Student: A single tryptophan stands out in the binding site of this pentapeptide repeat protein from Nitrospina, and a nanobody is modelled against it.

The target is: MIDIMLPEWIEFKIQIEKTKNELAGADLSNRKLMQAKLDHAQLQGADLSFSYLICADLTGADLSGADLTGAVLSEAILKDANLEDVEFEDSYLNGADLSGATNLTCDQLELAYLDRETRLPDNIQIEWVSDDQFECSEKD

The starting nanobody is: QVQLVESGGGLVQAGGSLRLSCAASGFTLSNYIVAWYRQAPGKEREWVAAITGRRGLTKYADSVKGRFTISRDNAKNTVYLQMNSLKPEDTAVYYCYVVGSGEYWGQGTQVTVSA

Predicted structure:
Amino acid sequence: MIDIMLPEWIEFKIQIEKTKNELAGADLSNRKLMQAKLDHAQLQGADLSFSYLICADLTGADLSGADLTGAVLSEAILKDANLEDVEFEDSYLNGADLSGATNLTCDQLELAYLDRETRLPDNIQIEWVSDDQFECSEKD
Amino acid sequence: QVQLVESGGGLVQAGGSLRLSCAASGFTLSNYIVAWYRQAPGKEREWVAAITGRRGLTKYADSVKGRFTISRDNAKNTVYLQMNSLKPEDTAVYYCYVVGSGEYWGQGTQVTVSA
């Protein structure tokens, strides 16, 4: 993956990484945040809609109530993240790692794009109906 | 070969309208988020509007909300930006942007709004 980021966009990403514990409610919409180091970030209620988070590290982040509408999270790491009430409509989760994520529901996932490489928490089961359509169920 | 081609730019008086087109070849736009960016001389390139692939959800920068409309024609593999009530501060090069298997920018189309 080759990414061309303008210097001013790199500066914004670095600033967000430095303040990752203070991002609750932040407006991070329409931003290029590829490969951002946001592990354990406090992102409750943040607006990440239409942002590019390809390969971003969101391990253990608290994203509860965040808006990820139209966000590109391909190959992002969301391992152990809190996903309660996250809006995923038209988001891209191809190849993303959501293993260990909490509070994720099938209603959220059915609005997003997934592929067979998307990793899901143990309580979520996916049955592929075709190359690009799936049925989702929650265990227990 | 993946290619994005913008068109529809030009010179227009304040209050006028233009419609920009972003036509894609080598991939199907309806599977991706398509965004418009613009860059005025000496300024940072800024986000203007975007449209999602599956449901066609849209979002606009505050500076253009209510004046610009983004739309898609899947049969023509093309995204449009309808720009109404143009102001001199809308003067910029407008770029189409897509992320798919790679990151793609169009060549840009100049919009010049005279007072």
């Amino acid at each position: 993956m080759i990414d061309i980021m303008l210097p001013e966009w790199i500066e914004f990403k670095i600033q967000i990484e430095k303040t990752k514990n203070e991002l609750a409610g932040a407006d991070l919409s329409n931003r290029k945040l590829m490969q951002a180091k946001l592990d354990h970030a406090q992102l409750q209620g943040a607006d990440l809609s239409f942002s590019y988070l390809i390969c971003a590290d969101l391990t253990g982040a608290d994203l509860s109530g965040a808006d990820l509408t139209g966000a590109v999270l391909s190959e992002a790491i969301l391992k152990d993240a809190n996903l309660e009430d996250v809006e995923f409509e038209d988001s891209y989760l191809n190849g993303a790692d959501l293993s260990g994520a909490t509070n994720l529901t099938c209603d959220q996932l059915e609005l997003a794009y997934l592929d067979r490489e998307t990793r899901l928490p143990d309580n979520i089961q996916i049955e592929w109906v075709s190359d690009d359509q799936f049925e989702c169920s929650e265990k227990d | 070969q993946v290619q994005l081609v913008e068109s529809g730019g030009g010179l227009v008086q304040a209050g006028g309208s233009l419609r920009l087109s972003c036509a894609a070849s080598g991939f199907t736009l309806s599977n991706y988020i398509v965004a418009w960016y613009r860059q005025a001389p000496g300024k940072e390139r800024e986000w203007v509007a975007a449209i999602t692939g599956r449901r066609g959800l849209t979002k606009y920068a505050d500076s253009v909300k209510g004046r610009f409309t983004i739309s898609r024609d899947n049969a023509k593999n093309t995204v449009y930006l309808q720009m109404n009530s143009l102001k001199p501060e809308d003067t910029a090069v407008y770029y189409c942007y897509v992320v798919g298997s790679g990151e793609y920018w169009g060549q840009g189309t100049q919009v010049t709004v005279s007072a």

Tutor: That is the target's Trp9, which lies against the nanobody's framework. Numbering runs sequentially along each chain, with no antibody scheme. Every structure and outcome here is a prediction, and none comes from measurement.

Student: What does threonine in place of the binder's Ile33, in CDR1, do?

Tutor: The variant is predicted to bind far worse. Isoleucine rests on the target's Gly70 and Tyr92, whereas threonine leans on Phe50 and makes a backbone hydrogen bond to Tyr92. A polar side chain may suit this aromatic patch poorly.

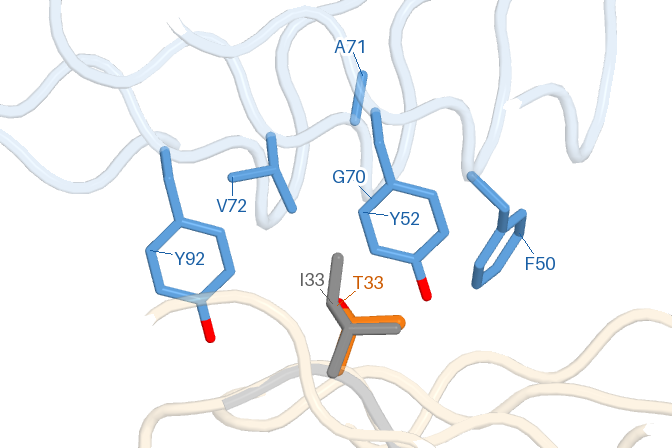
Threonine in place of Ile33 near Phe50, Gly70 and Tyr92, with the old side chain gray, the new one orange and target residues blue. Only one of the repeated predictions is pictured each time, with dashes for its possible hydrogen bonds; some don't hold up in repeat predictions, and the text doesn't count them.

Student: How about glutamate in place of Ile33, asparagine in place of Ala50 and lysine in place of Val99?

Tutor: That is far inferior by the score, with no reliable pose. The original residues make nonpolar contacts, including Ala50 with the target's Phe50 and Val99 with its Tyr52 and Ile54. Burying polar groups there is probably costly.

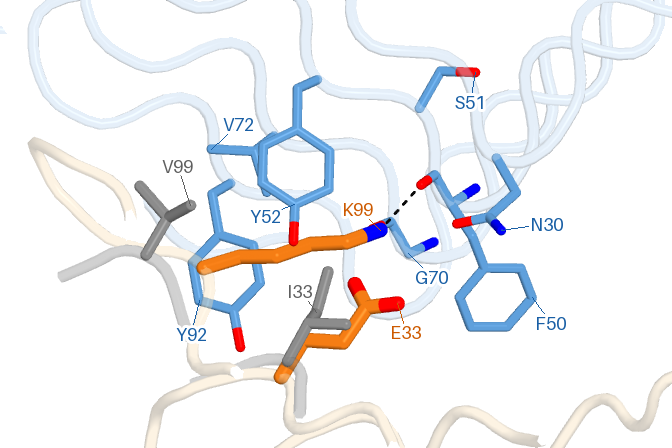
Glutamate in place of Ile33 and lysine in place of Val99, with the target's Phe50, Tyr52 and Tyr92.

Student: And tyrosine in place of Ala50, asparagine in place of Thr52 and leucine in place of Tyr97?

Tutor: This is a much poorer predicted binder, and its placement is uncertain. In the starting design, CDR2's Ala50 and Thr52 both touch the target's Phe50, and Thr52 hydrogen-bonds to Asp90. Tyrosine might crowd that spot, though any of the three mutations could be responsible.

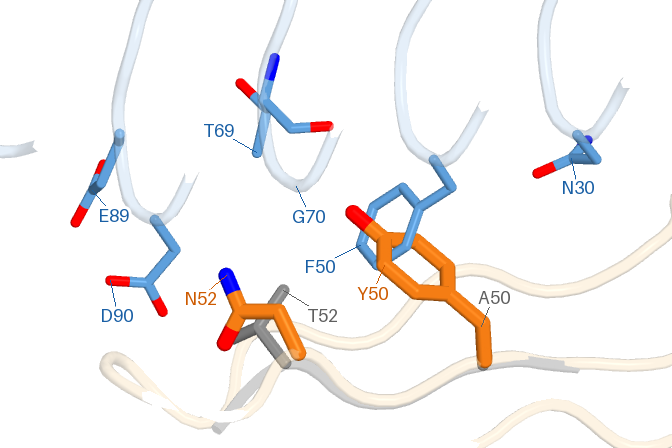
Tyrosine in place of Ala50 and asparagine in place of Thr52, overlaid on the earlier pose near the target's Phe50 and Asp90.

Student: Within CDR2, what about serine in place of Gly53, lysine in place of Arg54 and phenylalanine in place of Arg55?

Tutor: It is predicted to bind worse. Phenylalanine keeps Arg55's packing against the target's Glu89, Asp90 and Leu111, but loses the salt bridges to both acids. Lysine finds new hydrogen bonds while giving up Tyr113, and serine only grazes Asp90. The lost charge pairing is a plausible cause.

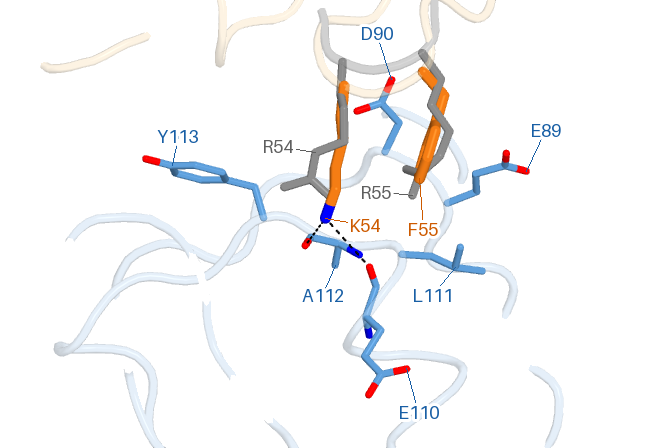
Lysine in place of Arg54 and phenylalanine in place of Arg55, with the target's Glu89, Asp90 and Tyr113.

Student: Suppose we have serine in place of Thr52, glutamate in place of Gly53 and aspartate in place of Gly56.

Tutor: By the score that is far inferior, and no dependable pose emerges. Both glycines lie beside the target's Asp90, so acids there may be repelled. Losing glycine's backbone freedom could also distort the loop.

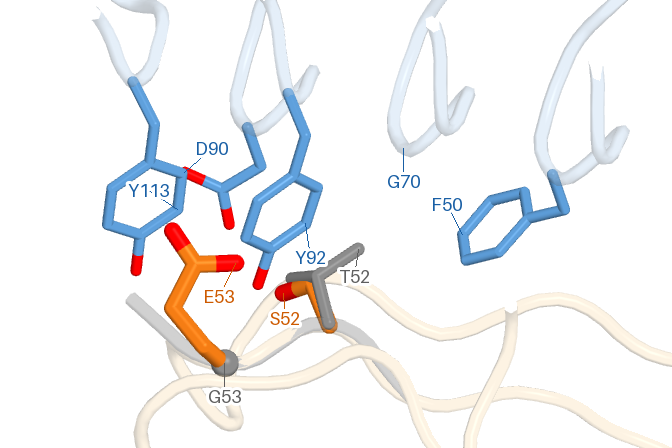
Serine in place of Thr52 and glutamate in place of Gly53, overlaid on the earlier pose near the target's Asp90 and Tyr92.

Student: What happens with just tryptophan in place of Tyr97?

Tutor: It is predicted to bind much worse. This CDR3 tyrosine fits against the target's Lys32 and Tyr52, while the tryptophan variant cannot be placed with confidence. The larger ring may lack room.

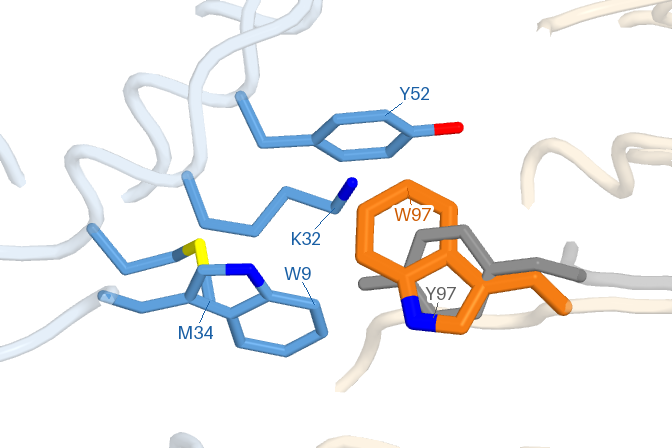
Tryptophan in place of Tyr97, with the target's Trp9, Lys32 and Tyr52.

Student: And glutamine in place of Thr52, leucine in place of Arg54 and lysine in place of Leu57?

Tutor: The result is a far poorer predicted binder whose pose is unresolved. The mutations put at risk Thr52's hydrogen bond to the target's Asp90, Arg54's contact with Tyr113, and Leu57's packing on Glu89 and Asp90. Their effects cannot be separated.

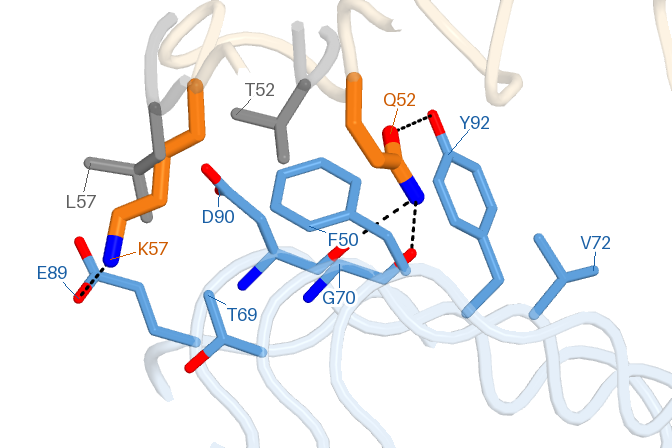
Glutamine in place of Thr52 and lysine in place of Leu57, with the target's Phe50, Glu89 and Asp90.

Student: What about proline in place of Ile33?

Tutor: That is predicted to bind better and becomes the best design so far. Proline keeps the contact with the target's Tyr92 but leaves Gly70, and the binder's Gly53 gains a backbone hydrogen bond to Tyr92. Compact and nonpolar, proline may steady CDR1 and let CDR2 settle closer.

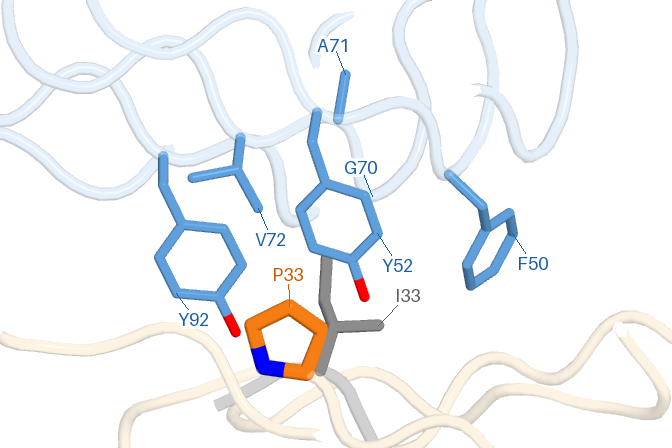
Proline in place of Ile33, with the target's Gly70, Val72 and Tyr92.

Student: Keeping Pro33, what about alanine in place of Tyr32, histidine in place of Arg54 and tyrosine in place of Lys59?

Tutor: The variant is far inferior by the score and lacks a trustworthy pose. The binder's Tyr32 hardly touches the target, but Lys59 forms a salt bridge with the target's Asp47 and a hydrogen bond with Ser49. Losing that charge may contribute.

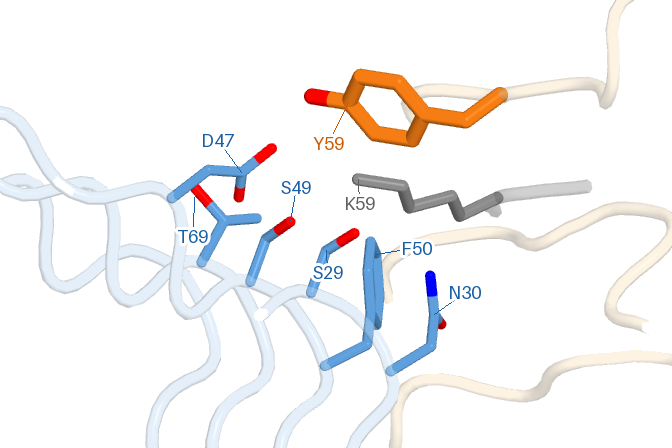
Tyrosine in place of Lys59, with the target's Asp47, Ser49 and Phe50.

Student: And serine in place of Thr52, tyrosine in place of Arg54 and asparagine in place of Leu57?

Tutor: It is predicted to bind far worse, with no settled pose. Serine lacks threonine's methyl group and asparagine is more polar than leucine, so packing around the target's Phe50 and Asp90 may suffer. Tyrosine may also fail to match Arg54's hydrogen bond to the backbone of Ala112.

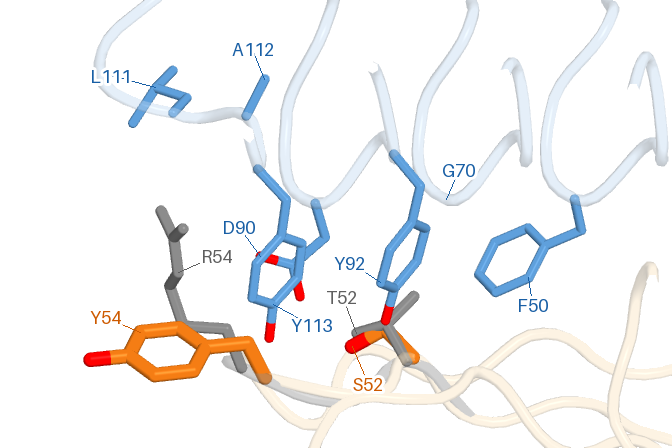
Serine in place of Thr52 and tyrosine in place of Arg54, overlaid on the earlier pose near the target's Phe50, Asp90 and Tyr113.

Student: How does it fare with tyrosine in place of Arg54, lysine in place of Tyr97 and phenylalanine in place of Glu103?

Tutor: It is a much poorer predicted binder, and where it sits is unclear. In the best design so far, the target's Lys32 hydrogen-bonds to Tyr97 and forms a salt bridge with Glu103. Removing both partners and adding a positive charge nearby probably hurts.

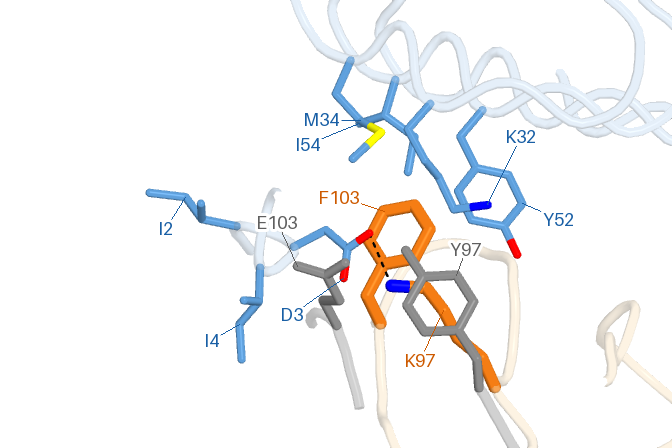
Lysine in place of Tyr97 and phenylalanine in place of Glu103, with the target's Ile2, Lys32 and Tyr52.

Student: What does arginine in place of Ser101 do, in CDR3?

Tutor: It is about level by the score and is not kept. Serine has no steady contact, and arginine merely brushes the target's Met1.

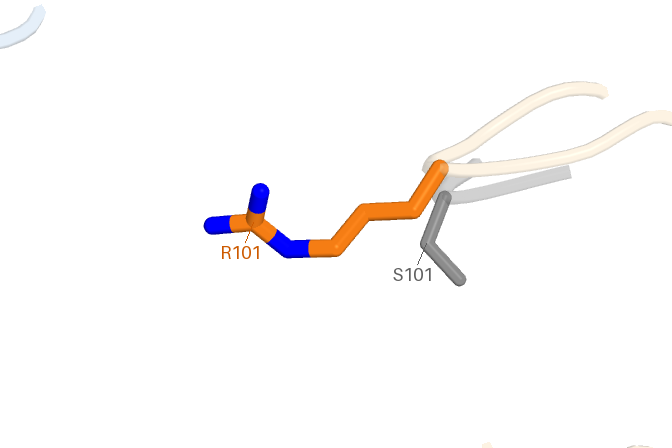
Arginine in place of Ser101, with no target residue near enough to draw.

Student: What about phenylalanine in place of Asn31, alanine in place of Val99 and arginine in place of Ser101 together?

Tutor: This is a better predicted binder, and all three are carried forward. Asn31 only grazes the target's Tyr92, whereas phenylalanine packs against Tyr113. Alanine keeps the contact with Tyr52 but loses Ile54, and arginine now forms a salt bridge with Glu75. Since arginine alone changes little, the gain seems to need at least one of the other mutations.

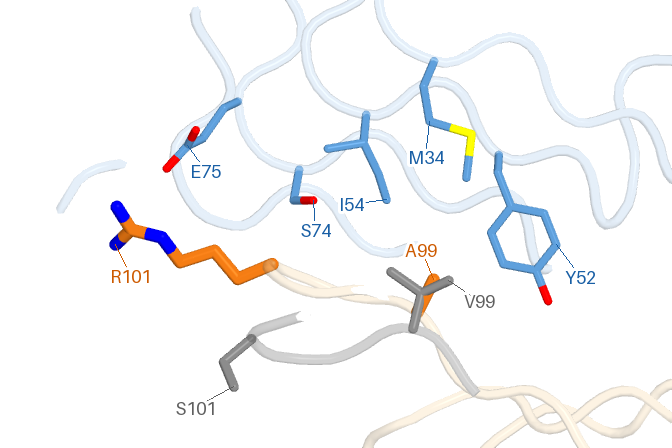
Alanine in place of Val99 and arginine in place of Ser101, with the target's Tyr52, Ile54 and Glu75.

Student: On that design, what about alanine in place of Gly100?

Tutor: It is predicted to bind about as well, so glycine stays. Both make a backbone hydrogen bond to the target's Ser74, and the methyl group adds no contact.

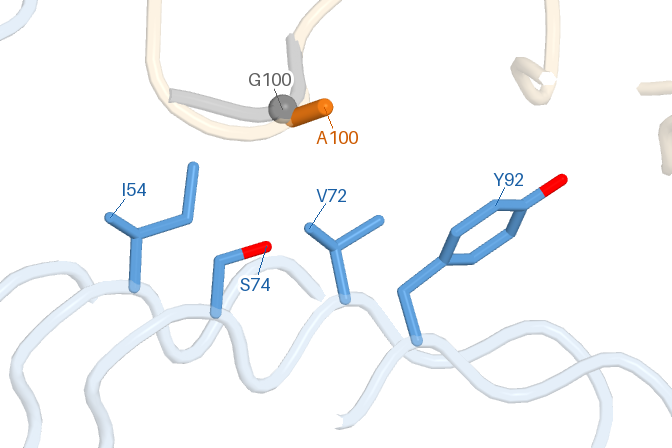
Alanine in place of Gly100, with the target's Ser74 and Tyr92.

Student: And leucine in place of Gly100?

Tutor: Superior by the score, it becomes the best design so far. The bond to the target's Ser74 persists, and leucine also packs on Tyr92. Its length apparently lets it reach a ring that alanine cannot.

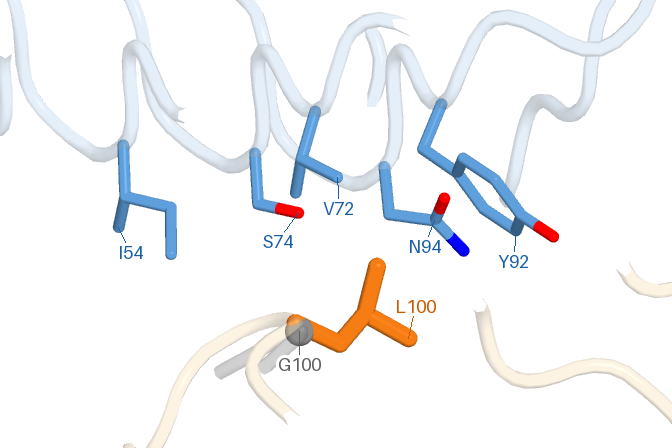
Leucine in place of Gly100, with the target's Val72, Ser74 and Tyr92.

Student: What about aspartate in place of Leu57, phenylalanine in place of Tyr97 and isoleucine in place of Glu103?

Tutor: That is predicted to bind far worse. Aspartate brings negative charge beside the target's Glu89 and Asp90. Phenylalanine still packs but cannot hydrogen-bond to Lys32, and isoleucine trades the Lys32 salt bridge and a bond to Ile4's backbone for contacts with Asp3 and Met34. The binder's Tyr37 picks up a hydrogen bond to Lys32, but repulsion and the lost bonds probably outweigh it.

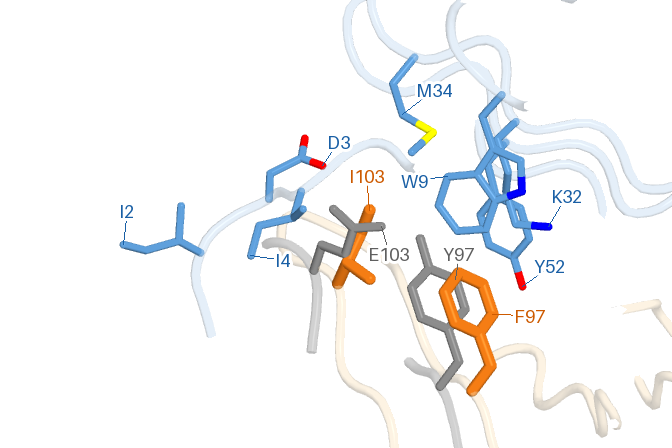
Phenylalanine in place of Tyr97 and isoleucine in place of Glu103, with the target's Asp3, Lys32 and Met34.

Student: Which design is best overall?

Tutor: The one with Phe31, Pro33, Ala99, Leu100 and Arg101. It is a far better predicted binder than the start, and its interface is modelled with confidence.

Its sequence is: QVQLVESGGGLVQAGGSLRLSCAASGFTLSFYPVAWYRQAPGKEREWVAAITGRRGLTKYADSVKGRFTISRDNAKNTVYLQMNSLKPEDTAVYYCYVALRGEYWGQGTQVTVSA

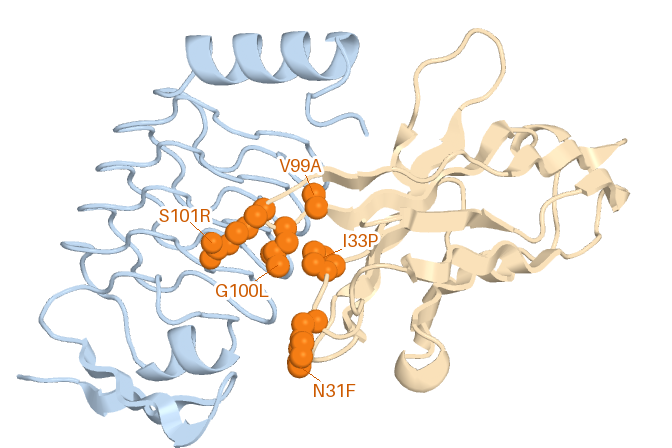
The final complex, with the target pale blue, the binder pale orange and side chains that differ from the start as orange spheres.

Student: So what does this target want from a binder?

Tutor: The predictions favor nonpolar contact with its aromatic rings: the binder's Pro33 and Leu100 on Tyr92, Phe31 on Tyr113, and small Ala50 and Ala99 on Phe50 and Tyr52. Framework residues Tyr37, Arg45 and Trp105 cover the target's Trp9.

They also favor matched charges and hydrogen bonds. The binder's Arg55 pairs with Glu89 and Asp90, Thr52 bonds to Asp90, and Arg101 meets Glu75, Asp115 and Glu117, while Tyr97 and Glu103 hold the target's Lys32.

They disfavor threonine at binder position 33 and tryptophan at 97. Acids near the target's Asp90, and replacements for the binder's Thr52, Arg54 or Lys59, also look best avoided, though that evidence comes only from combined mutations.